# Designing a minibinder against the melibiose operon regulatory protein

The target was the melibiose operon regulatory protein of Stieleria maiorica, possibly a single domain of it.

Target sequence: MTLNTLITRHRVAETQRLLVTSDEQILNIALESGFDSLSRFNRAFKDVTGTKPRSFRKSCRVPITAP

Starting binder sequence: SEEELIELQNKVLDVLLDVIEEFNKGSDYEVDIIAIGKDGRIELRVYPKSEKVKRMSRKEIRKIKSAFRKALKKNGLDPKRYKFTFEQFKYYAQ

Predicted structure:
Amino acid sequence: MTLNTLITRHRVAETQRLLVTSDEQILNIALESGFDSLSRFNRAFKDVTGTKPRSFRKSCRVPITAP
Amino acid sequence: SEEELIELQNKVLDVLLDVIEEFNKGSDYEVDIIAIGKDGRIELRVYPKSEKVKRMSRKEIRKIKSAFRKALKKNGLDPKRYKFTFEQFKYYAQ
């Protein structure tokens, strides 16, 4: 496993955490996680997780049902 | 609200990135989004994939803008709310 691959996987993990814990703009999340290109972020995220960032965020948002 | 604006912007970006991904695979260019403003201004950068590649022509830019607008409309978004600006760069090795 290369250093670049390890860095990319760490960056994707950062973005997953931010996607789950905030409603922040996805472009900003990519930048905060060390990506310099939204297109490369989107591809790297799909390569690591199998899904797009927005789709991942939506899958982590369950409906709140309360009395 | 700010949350609603951010989600709208994220939806717009998601739609445009699908178009960009398909375009980048099938062309001599790498197009990327670098900003989306509250006023609907979307800033894009264009990088040629090799030194021989000429700048995107006005006709080529109009084609990708049309694809953006069609994709926005298909996803329930108003294309007239968005303005696309393209900045073209020289080839960079790596």

All structures here were modelled, and every stated effect on binding came from a calculation on the interface rather than from an experiment.

## 1. E7D

The swap E7D, in the binder's first helix, was predicted to be harmless but brought no gain. E7 had formed a salt bridge with the target's R54. The shorter aspartate kept that pairing and also reached the target's K58, while the binder's D14 stopped resting against R54. Either acid seemed to suit this basic patch, and the starting sequence remained the best design so far.

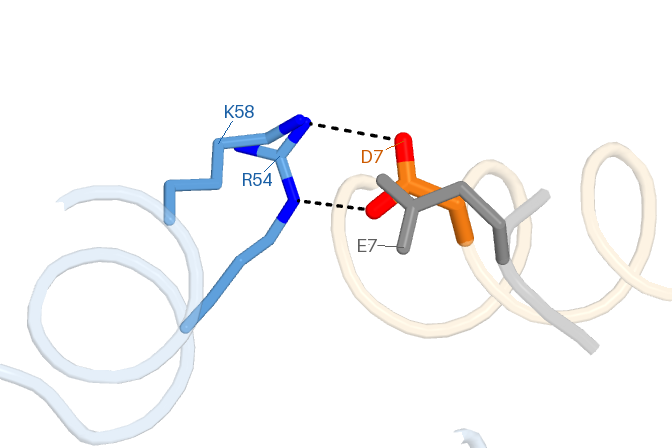
E7D is shown near the target's R54 and K58, with the old side chain in gray, the new one in orange and target residues in blue. Here and below, any dashes link polar atoms that lie close in one sampled model; the text goes by what most predictions agree on, which may be fewer bonds.

## 2. E21D/I33E

The calculation disfavored E21D/I33E, and neither swap was kept. The variant could not be placed reliably on the target, leaving only the old contacts to reason from. E21, in the first helix, had paired with the target's K46, which a shorter acid might struggle to reach. I33, on the first strand, had grazed the target's L38, a nonpolar neighbor ill suited to a charge. Either swap could have been responsible.

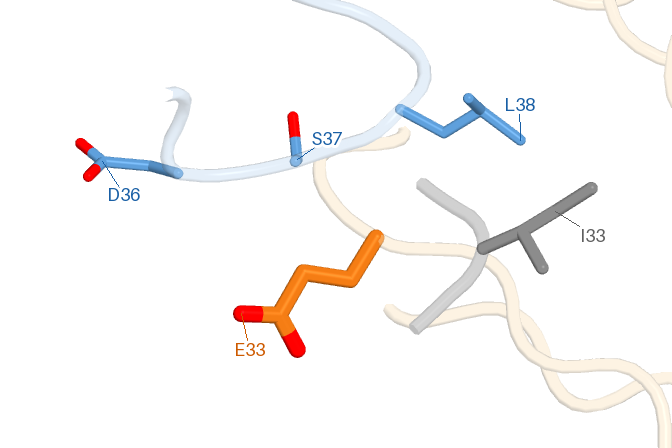
I33E is shown with the target's D36, S37 and L38.

## 3. I6N

I6N was predicted to be neutral and was not carried forward. Early in the first helix, I6 had lain against the target's Q25, a loop residue. Asparagine traded that contact for a hydrogen bond to the backbone of the target's D23. The even exchange suggested that this polar loop did not require a hydrophobic partner at position 6.

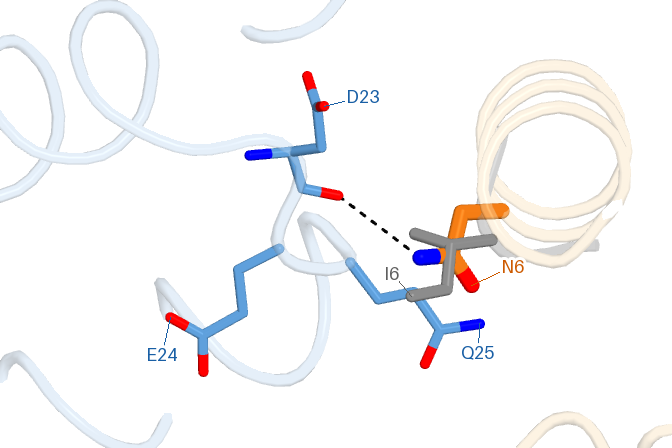
I6N is shown beside the target's D23, E24 and Q25.

## 4. I6H/A35L

The calculation was indifferent to I6H/A35L, so the starting sequence stayed in place. Histidine leaned on the target's Q25 as isoleucine had. On the first strand, A35 had only brushed the target's L27, and the larger leucine found no lasting partner. The binder's L13 gained contact with the target's I26, without an overall benefit.

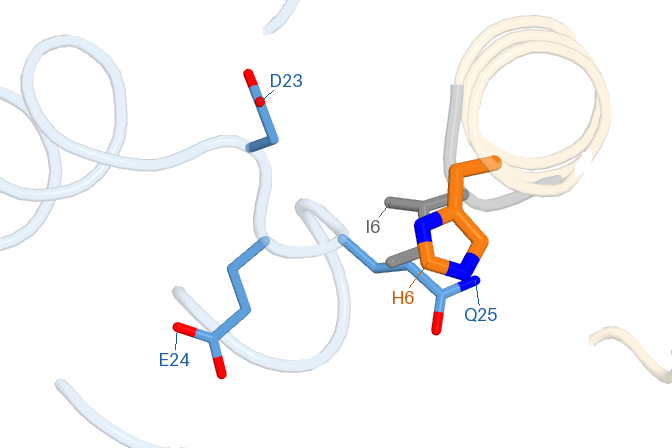
I6H is shown with the target's D23, E24 and Q25.

## 5. A35N/K38R

A35N/K38R was predicted to be helpful and became the best design so far. Asparagine touched the target's L27 as lightly as alanine had, and binder position 38, in a loop, made no consistent contact as either lysine or arginine. The gains appeared in the first helix, where L13 settled against the target's I26 and L27, and D14 against its K52. The binder may have seated itself a little differently, but the swapped residues' own contacts did not explain the result, and neither could be credited alone.

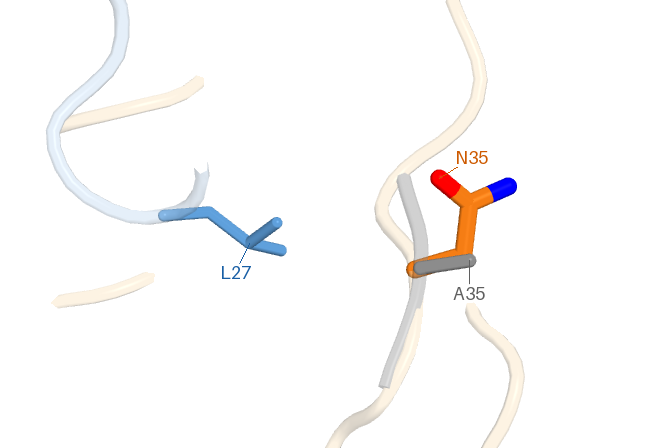
A35N is shown next to the target's L27.

## 6. E3Q/L17M

Adding E3Q/L17M to the best design so far was predicted to be harmful, and both swaps were dropped. No dependable binding arrangement emerged. E3, at the start of the first helix, had sat near the target's similarly charged D23, so neutralizing it might have been expected to ease repulsion. L17, farther along, had fitted against the target's L38 and N42. Replacing a branched leucine with a flexible methionine may have loosened that fit, although the swaps were not separated.

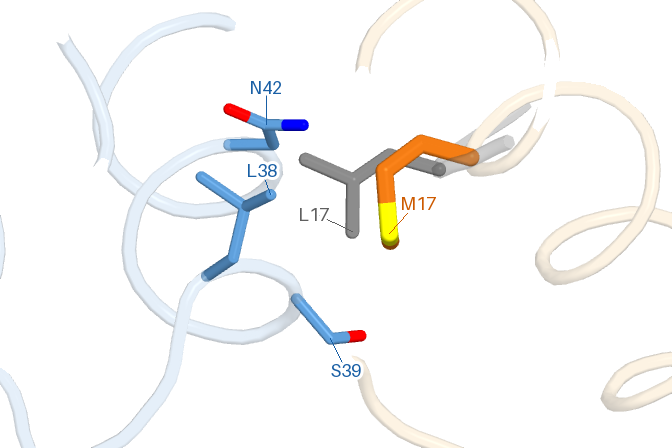
L17M is shown with the target's L38, S39 and N42.

## 7. E7V

On its own, E7V was disfavored by the calculation and discarded. The model gave no trustworthy position for the binder, but valine could not have preserved the salt bridge from E7 to the target's R54. Since aspartate had been tolerated, the negative charge probably mattered more than side-chain length. Valine's weak preference for helices may have added to the cost.

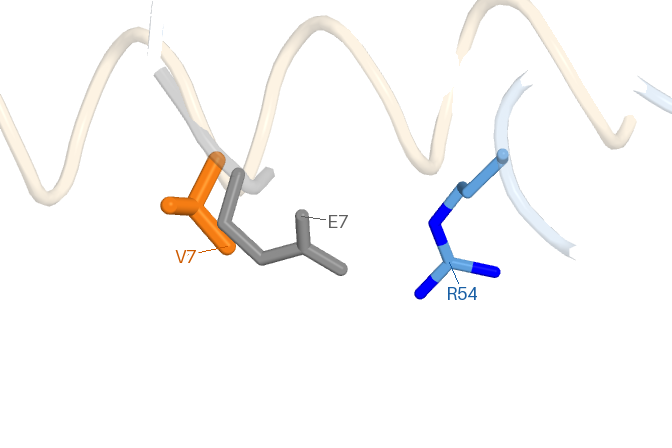
E7V is shown near the target's R54.

## 8. K11F/L17M

K11F/L17M was predicted to be harmful and was not adopted. Both positions lay in the first helix, where K11 had rested against the target's R54, and L17 against its L38 and N42. The variant's placement was too uncertain to read new contacts. Methionine at 17 was shared with design 6, which cast suspicion on it without clearing the bulky phenylalanine.

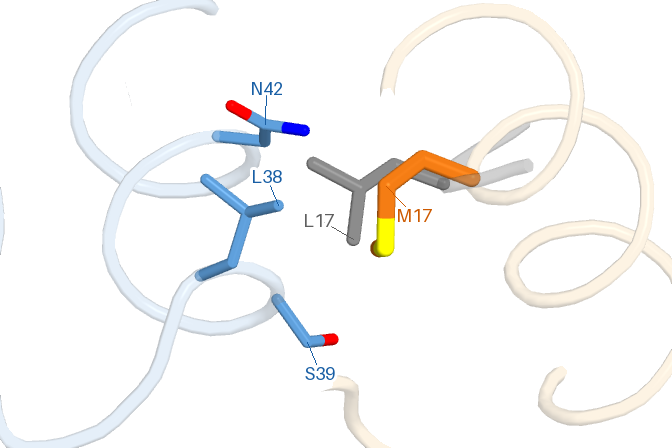
L17M is shown alongside the target's L38, S39 and N42.

## 9. E7A/E21S

The calculation strongly disfavored E7A/E21S, leaving design 5 as the best design so far. The complex could not be modelled with confidence. These swaps removed acids from well-separated points on the first helix: E7 had paired with the target's R54, and E21 with its K46. Neither alanine nor serine could form a salt bridge, so the helix probably lost electrostatic anchoring, though each swap's share was unknown.

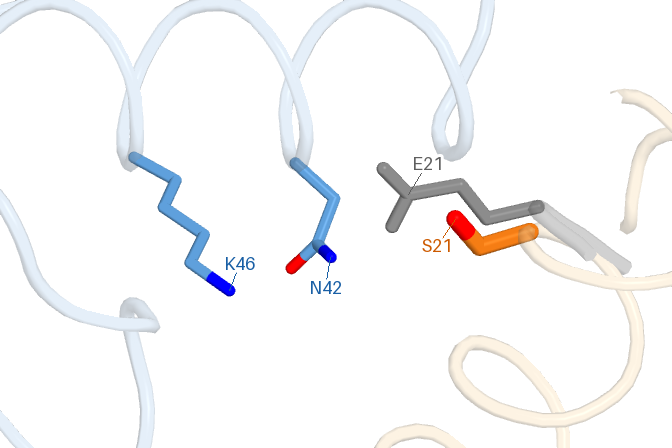
E21S is shown with the target's N42 and K46.

## 10. N10D

N10D was strongly favored by the calculation and was carried forward. In the first helix, N10 had lain against the target's I26 and hydrogen-bonded to its backbone. Aspartate, nearly identical in shape, preserved both interactions and added a salt bridge to the target's R57. As this swap was made alone, the large predicted gain belonged to it, most likely because it supplied a complementary charge without disturbing the existing fit.

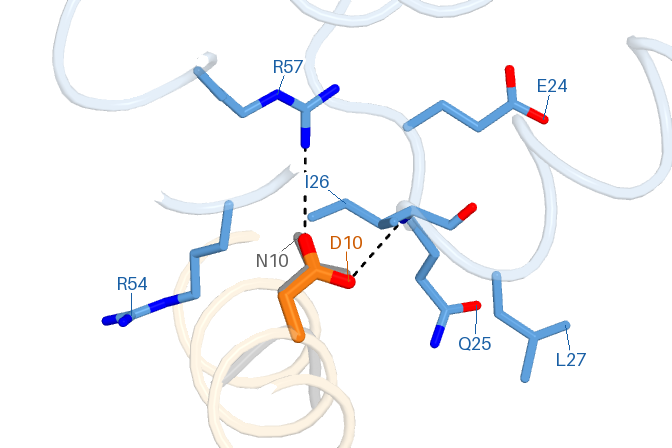
N10D is shown among the target's E24, Q25, I26, L27, R54 and R57.

## 11. D14E

Predicted to be helpful, D14E joined the best design so far. One helical turn beyond position 10, D14 had contacted the target's K52 and R54, forming a salt bridge with K52. The longer glutamate stayed against both but moved its salt bridge to R54, and the binder's E7 picked up a pairing with the target's K58. The extra reach may have placed the charge better within this basic cluster, while the binder's D18 remained available to K52.

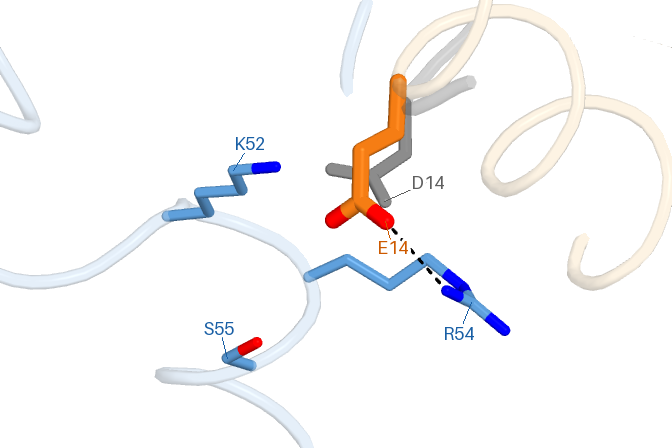
D14E is shown with the target's K52, R54 and S55.

## 12. I33V/L72F

The calculation favored I33V/L72F, and both swaps were kept. By this stage I33 was packed against the target's L38, whereas the smaller valine only skimmed L27 and L38. The neighboring binder residue D32 gained close contact with the target's S39. Position 72, in the second helix, had no persistent target contact before or after. Valine may have let the strand settle, or phenylalanine may have adjusted the binder's own fold, but the contacts did not distinguish these explanations.

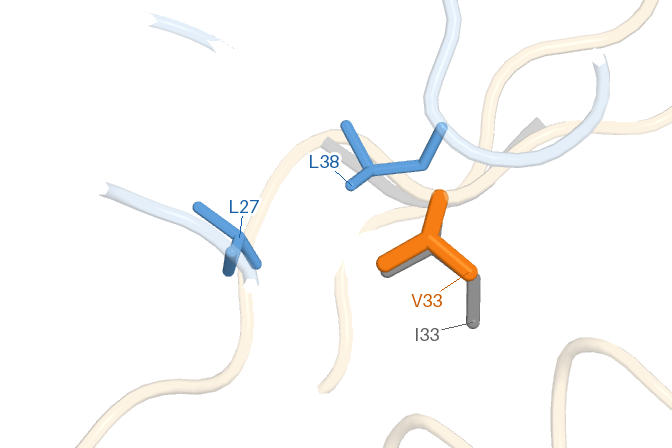
I33V is shown beside the target's L27 and L38.

## 13. K11Y

K11Y was predicted to be harmless, with no advantage over the best design so far, and was left out. Tyrosine lay against the target's R54 just as lysine had, and the binder's E3 came near the like charge of the target's D23. Position 11 could evidently hold an aromatic ring in this background, yet removing a positive charge beside R54 brought no net reward.

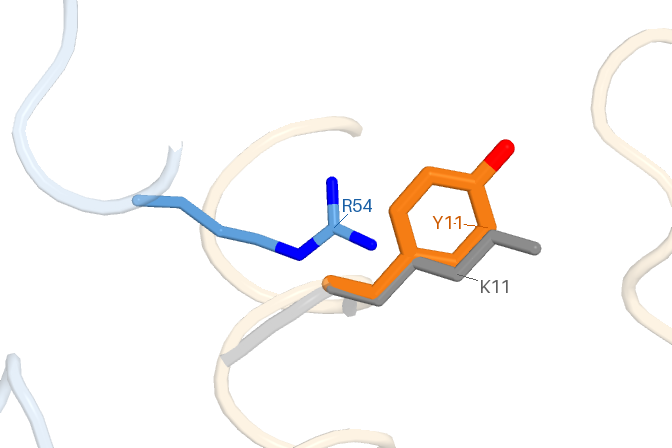
K11Y is shown against the target's R54.

## 14. L17M/R45H

L17M/R45H was predicted to be very harmful, and neither swap was retained. L17 had contacted the target's L38, S39 and N42, and methionine lost N42. On the second strand, R45 had hydrogen-bonded to the backbone of the target's D36, while the shorter histidine made no stable contact. The binder's D32 also lost its hydrogen bond to the target's S37 and its packing against S39, and E3 again approached the target's D23.

The losses clustered around the target's D36 to N42, suggesting that the fit to this whole stretch had loosened. Every design containing L17M had been disfavored, but always with another swap present.

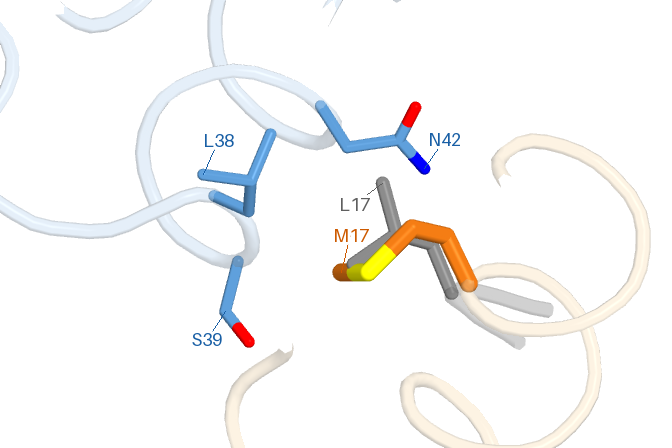
L17M is shown near the target's L38, S39 and N42.

## 15. I6T/E14R

I6T/E14R was heavily disfavored by the calculation and set aside, with no reliable model of the bound state. I6 had contacted the target's Q25, and E14 had sat against its K52 and R54, forming a salt bridge with the latter. Arginine at 14 would have replaced that attraction with repulsion. Because position 6 had accepted polar residues earlier, the charge reversal was the likelier cause, although threonine was not tested alone.

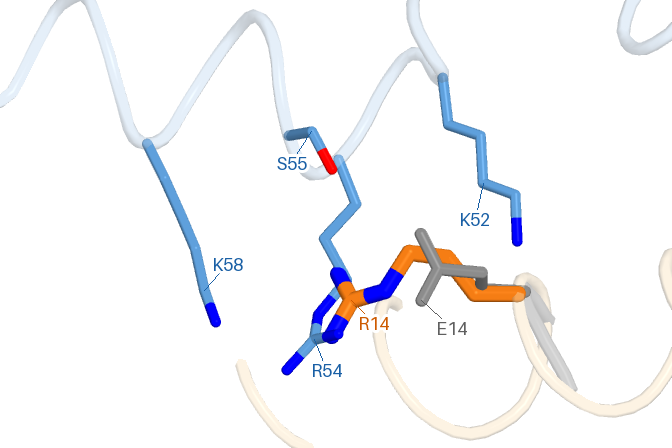
E14R is shown with the target's K52, R54, S55 and K58, with the variant laid onto the earlier design's pose.

## 16. K11Y/S27T

The predicted effect of K11Y/S27T was neutral, so the best design so far was unchanged. As in design 13, tyrosine took over lysine's contact with the target's R54, and the binder's E3 drew near the target's D23. Binder position 27, in a loop, had no regular contact with the target as serine or threonine, consistent with this conservative swap adding nothing.

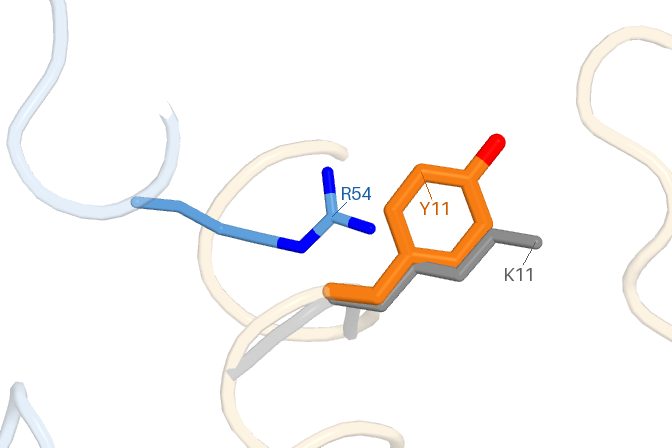
K11Y is shown with the target's R54.

## The overall best design

Design 12 was the best overall, and the calculation strongly favored it over the start. It carried N10D/D14E/I33V/A35N/K38R/L72F, and its interface was modelled with confidence.

Final binder sequence: SEEELIELQDKVLEVLLDVIEEFNKGSDYEVDVINIGRDGRIELRVYPKSEKVKRMSRKEIRKIKSAFRKAFKKNGLDPKRYKFTFEQFKYYAQ

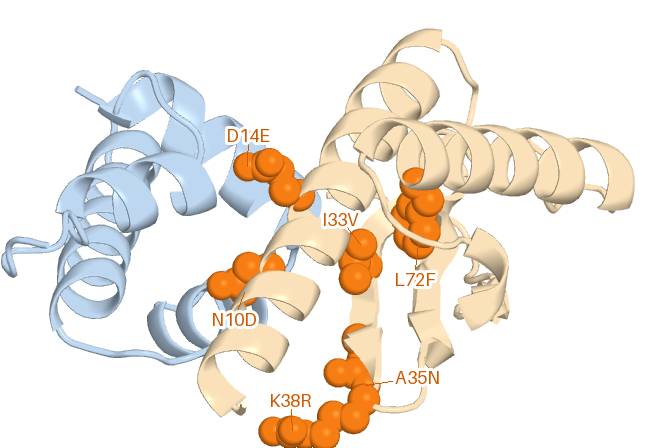
The whole final complex is shown with the target in pale blue, the binder in pale orange and the side chains that differ from the start as orange spheres.

## What this target wants from a binder

The predictions favored a helix presenting acids to the target's basic residues: binder E7 and E14 to R54, D10 to R57, D18 to K52 and E21 to K46. Aspartate at 10 gave the clearest gain, glutamate was preferred to aspartate at 14, and either acid served at 7.

Beside those charges, the favored models packed the binder's L13 against the target's I26, L27 and L38, and its L17 against L38, S39 and N42. On the strands, D32 hydrogen-bonded to the target's S37 and S39 and the L38–S39 backbone, while R45 reached the backbone of D36. Positions 13, 18 and 32 were never varied, so the case for them rested on contacts alone. Positions 6 and 11 tolerated some swaps without benefit, and V33, N35, R38 and F72 were supported only in pairs.

The calculation argued against removing the acid at 7. With less certainty, since these swaps never came alone, it also argued against a positive charge at 14, methionine at 17, shortening or neutralizing E21, an acid at 33 and histidine at 45. Above all, it favored adding a matching charge where the side chain's shape already fitted.